# Designing an antibody Fv against SPT4

The target is the transcription elongation factor SPT4 homolog from Mesangiospermae.

Target sequence: MGSSAPPAQIPTSFGHELRACLRCRLVKTYDQFRENGCENCPFFKMDEDPERIVDCTTPNFNGIISVMDPTRSWAARWLRIGKFVPGVYTLAVSEALPDDLQALCEEERVQYAPPKRV

Starting Fv, with VH and VL each numbered sequentially: VH: QVQLVQSGAEVKKPGASVKVSCKASGYTFTQSIMNWVRQAPGQGLEWMGWISAQDGITNYAQKVQGRVTMTADTSTSTAYMDLRSLRSDDTAVYYCARRTRDYGYRLIRHMDVWGQGTTVTVSS VL: DIVMTQTPLSLSVTPGQPASISCKSSQSVQYTNGYYKLYWYLQKPGQPPQLLIYEASNRASGVPDRFSGSGSGTDFTLKISRVEAEDVGIYYCMQKRSSARTFGQGTKVEIK

This is the structural model for those sequences.
């Protein structure tokens, strides 16, 4: 099997400044998203505009797990993150990605599954 | 119905501070960004910055960086803009303008509702 | 910062005639295919600004269809097919492509 991509930044604290990406569920601090964006979702360009961080991430997430080898982790398969880089992930987000950003995902030919609806 | 009501006019001397309030109603305040835009007499619009009401994230225009603090009080649905070290060229009408992240039917993520404006006059 | 340049700065129009306002940005305001972070506002006398056009070409709710926006990249146009008395005011373009939002200088539209 090929090697995994380099890991995402690991949160420097686990307090109130953590946010989860609404697409891939990667968890980092606001400053880390500001610095490098989302490593799984460079097309969101969070490092270029802080408004993209507000729109593409949420502080409202439930549970976290550290996944250092997602290609070999049964937890990563459960959470449908086996194709993403190693990092810290949330178990769930309750907010959906905004419609224009969902359209961006379609144009980039990347998967997006909204949280439960209706 | 969505409404932004700003605090009243202020007259200040150079070197003082001003804190303008913007009370929101008719929408979910915590799911919005509040922008602040000012307009000097007879001049165009100048964006000053924004605050995310949910989490206090801010982004300030470079021209006012270091002199401005934007805050949000979710318990009263009120945003504040505090401008310090006032100069005569800070004389302007200050507007708040919301941007919301709507889930569902229409995605409106731009400054669509504006407050009535707050006149701040800085004179020696 | 992205500089937004409007032309003309002032426009006198006979009622019922068309008007056209240009907005040029110093850098592309294209976000992705078909998405431009370019907006048009109207500030009527004595009022706060109101949104007319979002994402270069979409009319905001309640905006009459005589208003239309077009353009791409760095060159954008607001057109009013038939100017009415209620259209008097100052029109601004604004970009949201960069973290520092900027407005054009404004175009004052008057009735002859």
């Amino acid at each position: 099997m090929g090697s995994s991509a380099p890991p995402a930044q690991i949160p420097t604290s686990f307090g109130h400044e953590l946010r989860a990406c609404l697409r891939c569920r990667l968890v980092k601090t606001y400053d880390q998203f500001r610095e490098n964006g989302c490593e799984n979702c460079p097309f969101f360009k969070m490092d270029e505009d802080p408004e993209r961080i507000v729109d593409c991430t949420t502080p409202n997430f439930n549970g976290i797990i550290s996944v250092m080898d997602p290609t070999r982790s049964w937890a990563a398969r459960w959470l449908r993150i086996g194709k993403f880089v190693p990092g810290v992930y949330t178990l769930a987000v309750s907010e959906a990605l905004p419609d224009d950003l969902q359209a961006l995902c379609e144009e980039e030919r990347v998967q997006y599954a909204p949280p439960k609806r209706v | 119905q969505v409404q932004l009501v700003q605090s009243g006019a202020e007259v200040k001397k150079p070197g003082a501070s001003v804190k303008v309030s913007c009370k929101a109603s008719g929408y979910t305040f915590t799911q919005s960004i509040m922008n602040w835009v000012r307009q000097a007499p007879g001049q165009g619009l100048e964006w000053m910055g924004w605050i995310s009401a949910q989490d206090g994230i801010t982004n300030y225009a470079q021209k006012v960086q270091g002199r401005v603090t934007m805050t949000a009080d979710t318990s009263t649905s009120t945003a504040y803009m505090d401008l310090r070290s006032l100069r005569s060229d800070d004389t302007a009408v200050y507007y708040c303008a919301r941007r919301t992240r709507d889930y569902g039917y229409r995605l409106i993520r731009h400054m669509d509702v504006w407050g009535q404006g707050t006149t701040v006059t800085v004179s020696s | 910062d992205i500089v937004m340049t409007q032309t003309p700065l002032s426009l006198s129009v006979t009622p019922g005639q068309p008007a056209s306002i240009s907005c040029k940005s110093s850098q592309s305001v294209q976000y992705t295919n078909g998405y431009y972070k370019l907006y048009w506002y109207l500030q009527k006398p004595g009022q706060p600004p109101q949104l007319l056009i979002y994402e270069a070409s979409n009319r905001a709710s309640g905006v009459p269809d005589r208003f239309s926006g077009s353009g791409s990249g760095t060159d954008f146009t607001l057109k009013i097919s038939r100017v009415e008395a209620e259209d008097v005011g100052i029109y601004y373009c604004m970009q949201k492509r960069s973290s520092a939002r900027t407005f054009g200088q404004g175009t004052k539209v008057e009735i002859k």

Every structure and binding outcome here is a computational prediction, not a measurement.

## The VH loops and target E51

The first mutant combines VH I33Y and VH R99L, and predicted binding goes down. In the starting design, our initial incumbent, VH I33 rests against target E51 and V54, while VH R99 forms salt bridges with target E51 and D55. The mutant cannot be placed reliably, but leucine has no charge to offer those acids.

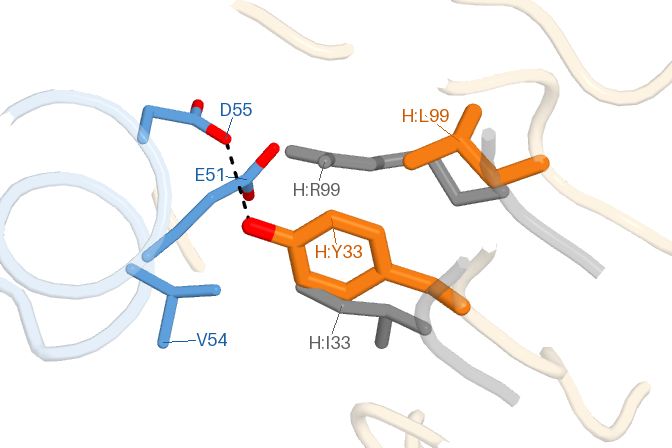
VH I33Y and R99L near target E51, V54 and D55, with old side chains gray, new ones orange and target residues blue. The close-ups each come from a single predicted structure, whose polar contacts are dashed; the text counts only contacts that most of the models share.

Together, VH D55N, R99N and R101L produce weaker predicted binding. All three give up salt bridges: VH D55 to target R19, VH R99 to target E51 and D55, and VH R101 to target E95. Neutral side chains seem a poorer match for this charged surface.

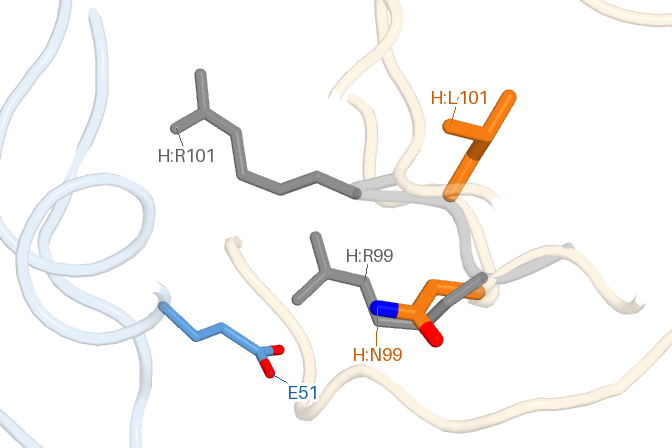
VH R101L and R99N near target E51, with the old binder overlaid on the new pose.

With VH D55K and R99L, the modelled hold is far looser than the incumbent's. No dependable pose emerges. Plausibly, lysine repels target R19, which the aspartate attracted, while leucine again leaves the target acids unpaired.

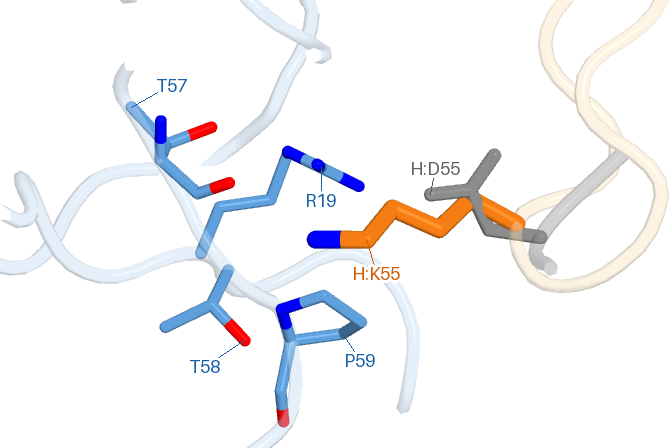
VH D55K overlaid on the earlier pose, near target R19, T57, T58 and P59.

## The VL loops, target R52 and E107

The VL N33G and R97D mutant is likely to bind about as well as the incumbent, which stays. The original residues only graze target E107 and D49, respectively, so there may be little to lose. Neither replacement makes a lasting contact, and the pose shifts.

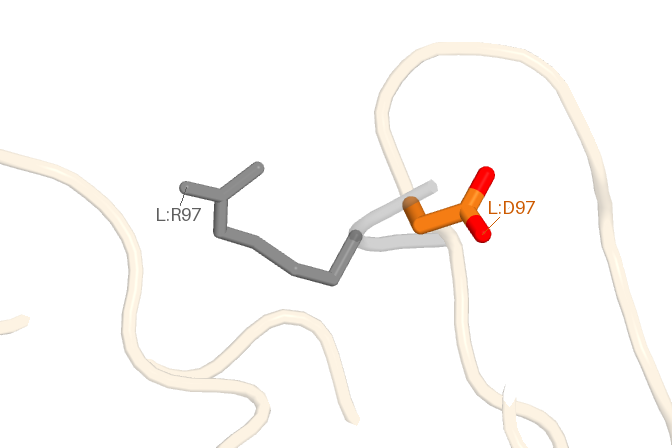
VL R97D, with the old binder overlaid on the new pose.

With VL Q30R and N33K, the predicted interaction is strengthened, and both changes carry forward. VL Q30 had no stable partner, whereas the arginine forms a salt bridge with target E107. VL K33 only brushes that glutamate, as the asparagine did. The new bridge is a likely explanation, though neither change is tested alone.

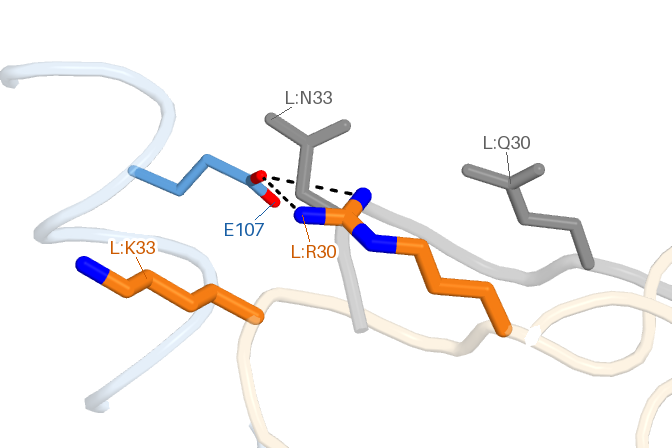
VL N33K and Q30R beside target E107.

When VL Y31R joins VL S98N, computed binding drops. The tyrosine hydrogen-bonded to target R52 and lay against target R52, D100 and L101. Arginine instead brings a positive charge close to target R52, probably an unfavorable trade. VL position 98 skims target D49 either way.

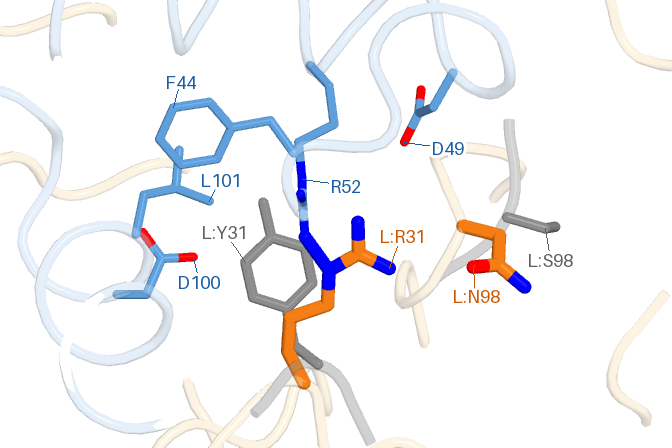
VL Y31R and S98N among target F44, D49, R52, D100 and L101.

## Around target V54 and D100

Pairing VH I57M with VH R99L produces much weaker predicted binding. Methionine keeps the contact with target Y30 but loses target V54, and leucine forfeits the bridges to target E51 and D55. VH W50, D55 and N59 also lose contacts, suggesting that the whole patch loosens.

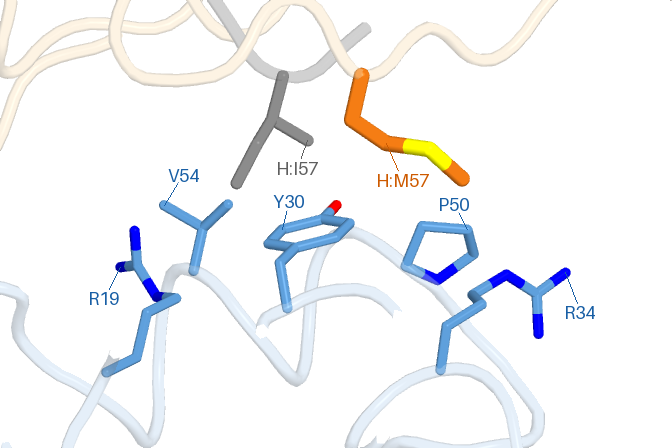
VH I57M with target R19, Y30, R34, P50 and V54.

Judged against the incumbent, the VH R106N and VL Y31L mutant has a firmer modelled hold, and it takes over. VH R106 only grazed target D99, and the asparagine finds no regular partner. VL L31 still sits against target D100 but leaves target R52 and L101. The tyrosine's hydrogen bond thus appears dispensable, although the contacts do not explain the gain.

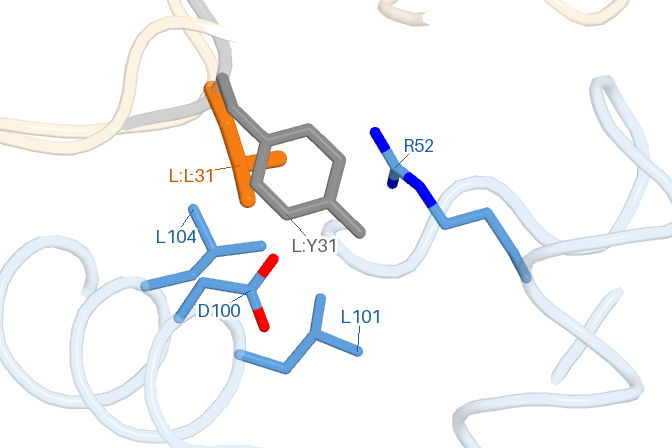
VL Y31L with target R52, D100, L101 and L104.

The VH W50V and VL R97W mutant is likely to bind far less avidly. The broad ring of VH W50 covered target P50, E51 and V54, and valine seems too small to reach them. The VL tryptophan removes a positive charge near target R52 but makes only glancing contact.

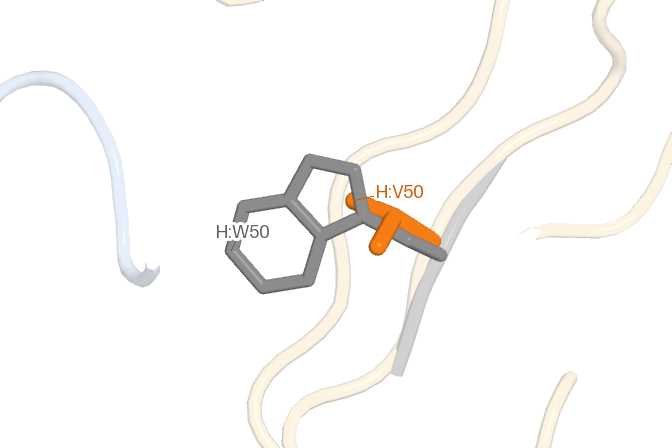
VH W50V, with the old binder overlaid on the new pose.

With VH I57M, VH R109H and VL R30G, the computed interaction is greatly weakened. Methionine slips off target V54, histidine loses the arginine's bridges to target D55 and D100, and glycine gives up the bridge to target E107. The pose also shifts. Removing two arginines that face acids may be too much at once.

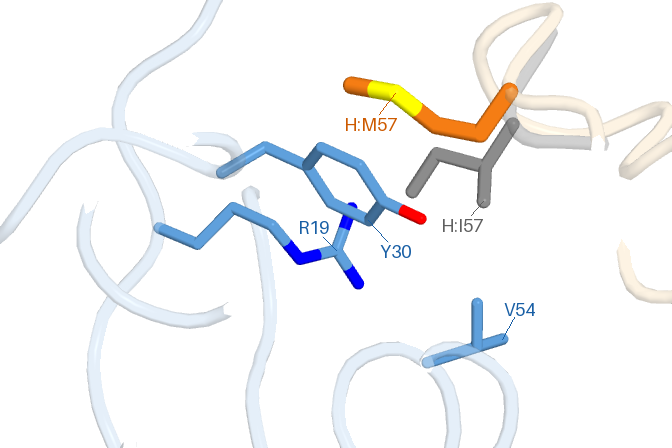
VH I57M beside target R19, Y30 and V54.

## CDR-H2 and CDR-L1

Combine VH D55N, VL T32K and VL S99T, and predicted binding falls sharply. In the incumbent, VH D55 pairs with target R19, VL S99 touches target D49, and VL T32 nestles against target A103 and L104 while hydrogen-bonding to target E107. Lysine may fit the threonine's spot poorly, but without a trustworthy pose that is conjecture.

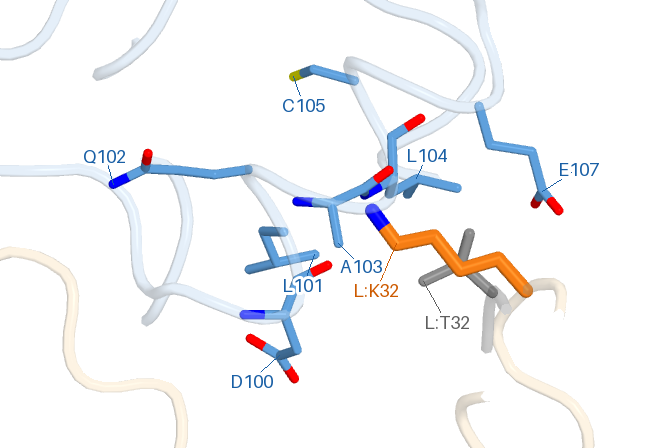
VL T32K overlaid on the earlier pose, near target residues including A103, L104 and E107.

VH D55G, I57M and Y103F leave predicted binding essentially unaltered, and the incumbent stays. Glycine loses the bridge to target R19, and phenylalanine loses contact with target E95. This time methionine retains both target Y30 and V54, and the VH T58 backbone gains a hydrogen bond to target R34, which may offset the losses.

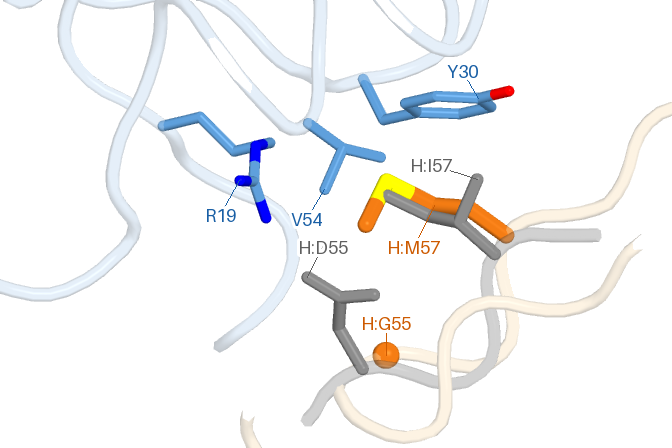
VH I57M and D55G near target R19, Y30 and V54.

With VL K37R and R97D, the modelled grip is much looser. VL K37 formed a salt bridge with target D100, but the arginine ends up near positively charged target R52. The aspartate merely brushes target D49. An earlier mutant tolerated VL R97D, so suspicion falls on VL K37R: keeping a charge need not keep its partner.

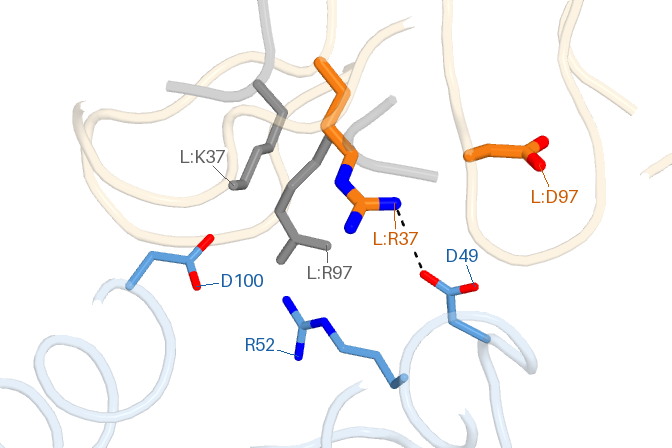
VL K37R and R97D with target D49, R52 and D100.

The VL T32L and R97A mutant is expected to bind less avidly than the incumbent. Leucine touches target A103 and E107, but loses target L104 and lacks the hydroxyl that hydrogen-bonded to the glutamate. Alanine removes a like charge near target R52, apparently without enough benefit to compensate.

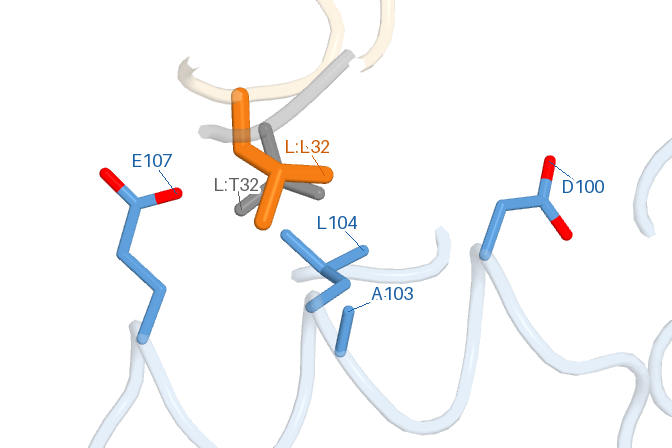
VL T32L beside target D100, A103, L104 and E107.

## The VH loops and target E95 to P98

With VH Q54R, VH G104Y and VL R101K, the predicted interaction is strengthened, and all three are kept. Where VH Q54 only skimmed the surface, arginine lies against target P59 and bridges to target E95, despite nearby target R19. VH position 104 gains a backbone hydrogen bond to target R117, and VL K101 preserves the bridge to target E51.

CDR-H3 also trades contacts. VH R101 and I108 settle against target P98, and VH N106 hydrogen-bonds to the backbone of target L97, while VH R109 loses its salt bridges. No single change can be given the credit.

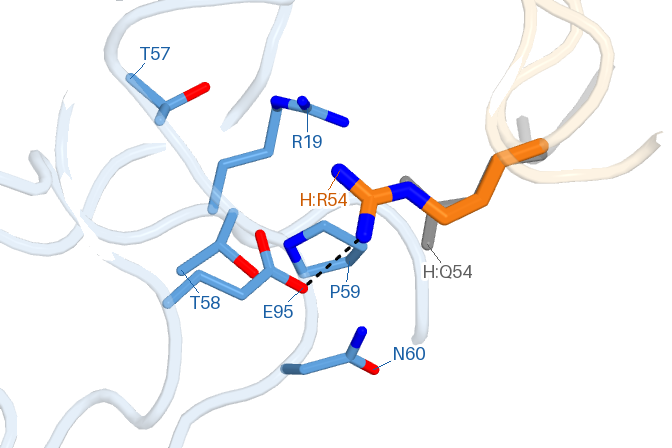
VH Q54R with target R19, T57, T58, P59, N60 and E95.

## The interface as a whole

That mutant is the best overall, with far better predicted binding than the start and a confidently modelled interface. It carries VH Q54R, G104Y and R106N, plus VL Q30R, Y31L, N33K and R101K.

Final Fv: VH: QVQLVQSGAEVKKPGASVKVSCKASGYTFTQSIMNWVRQAPGQGLEWMGWISARDGITNYAQKVQGRVTMTADTSTSTAYMDLRSLRSDDTAVYYCARRTRDYYYNLIRHMDVWGQGTTVTVSS VL: DIVMTQTPLSLSVTPGQPASISCKSSQSVRLTKGYYKLYWYLQKPGQPPQLLIYEASNRASGVPDRFSGSGSGTDFTLKISRVEAEDVGIYYCMQKRSSAKTFGQGTKVEIK

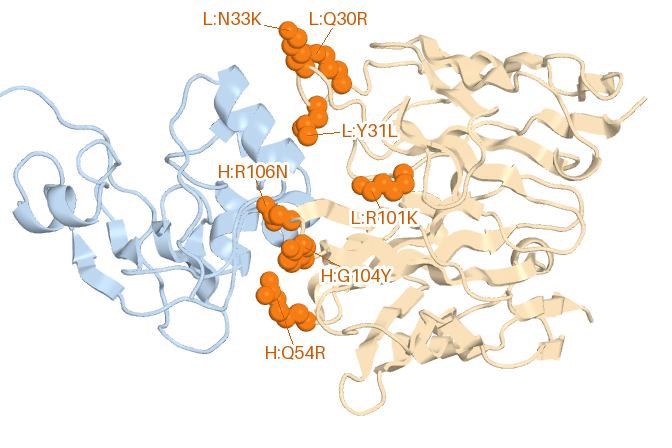
The final complex, with the target pale blue, the binder pale orange and the changed side chains as orange spheres.

The predictions favor well-placed positive charges facing the target's acids: VH R99 for target E51 and D55, lysine or arginine at VL 101 for target E51, VL K37 for target D100, VL R30 for target E107, and VH R54 for target E95.

They also favor hydrophobic cover over target Y30, P50 and V54, supplied by a large aromatic at VH 50 and aliphatic side chains at VH 33 and 57. CDR-H3 does well lying against target P98. Along the target helix from D100 to E107, the preferred combination includes leucine at VL 31 and a small hydrogen-bonding threonine at VL 32.

Because the changes come in groups, the warnings are inferences. The predictions argue against neutralizing VH R99, shrinking VH W50, enlarging VL T32, or putting arginine at VL 31 or 37, where it meets target R52. The salt bridges from VH D55 and R109 look more negotiable, provided other contacts take their place.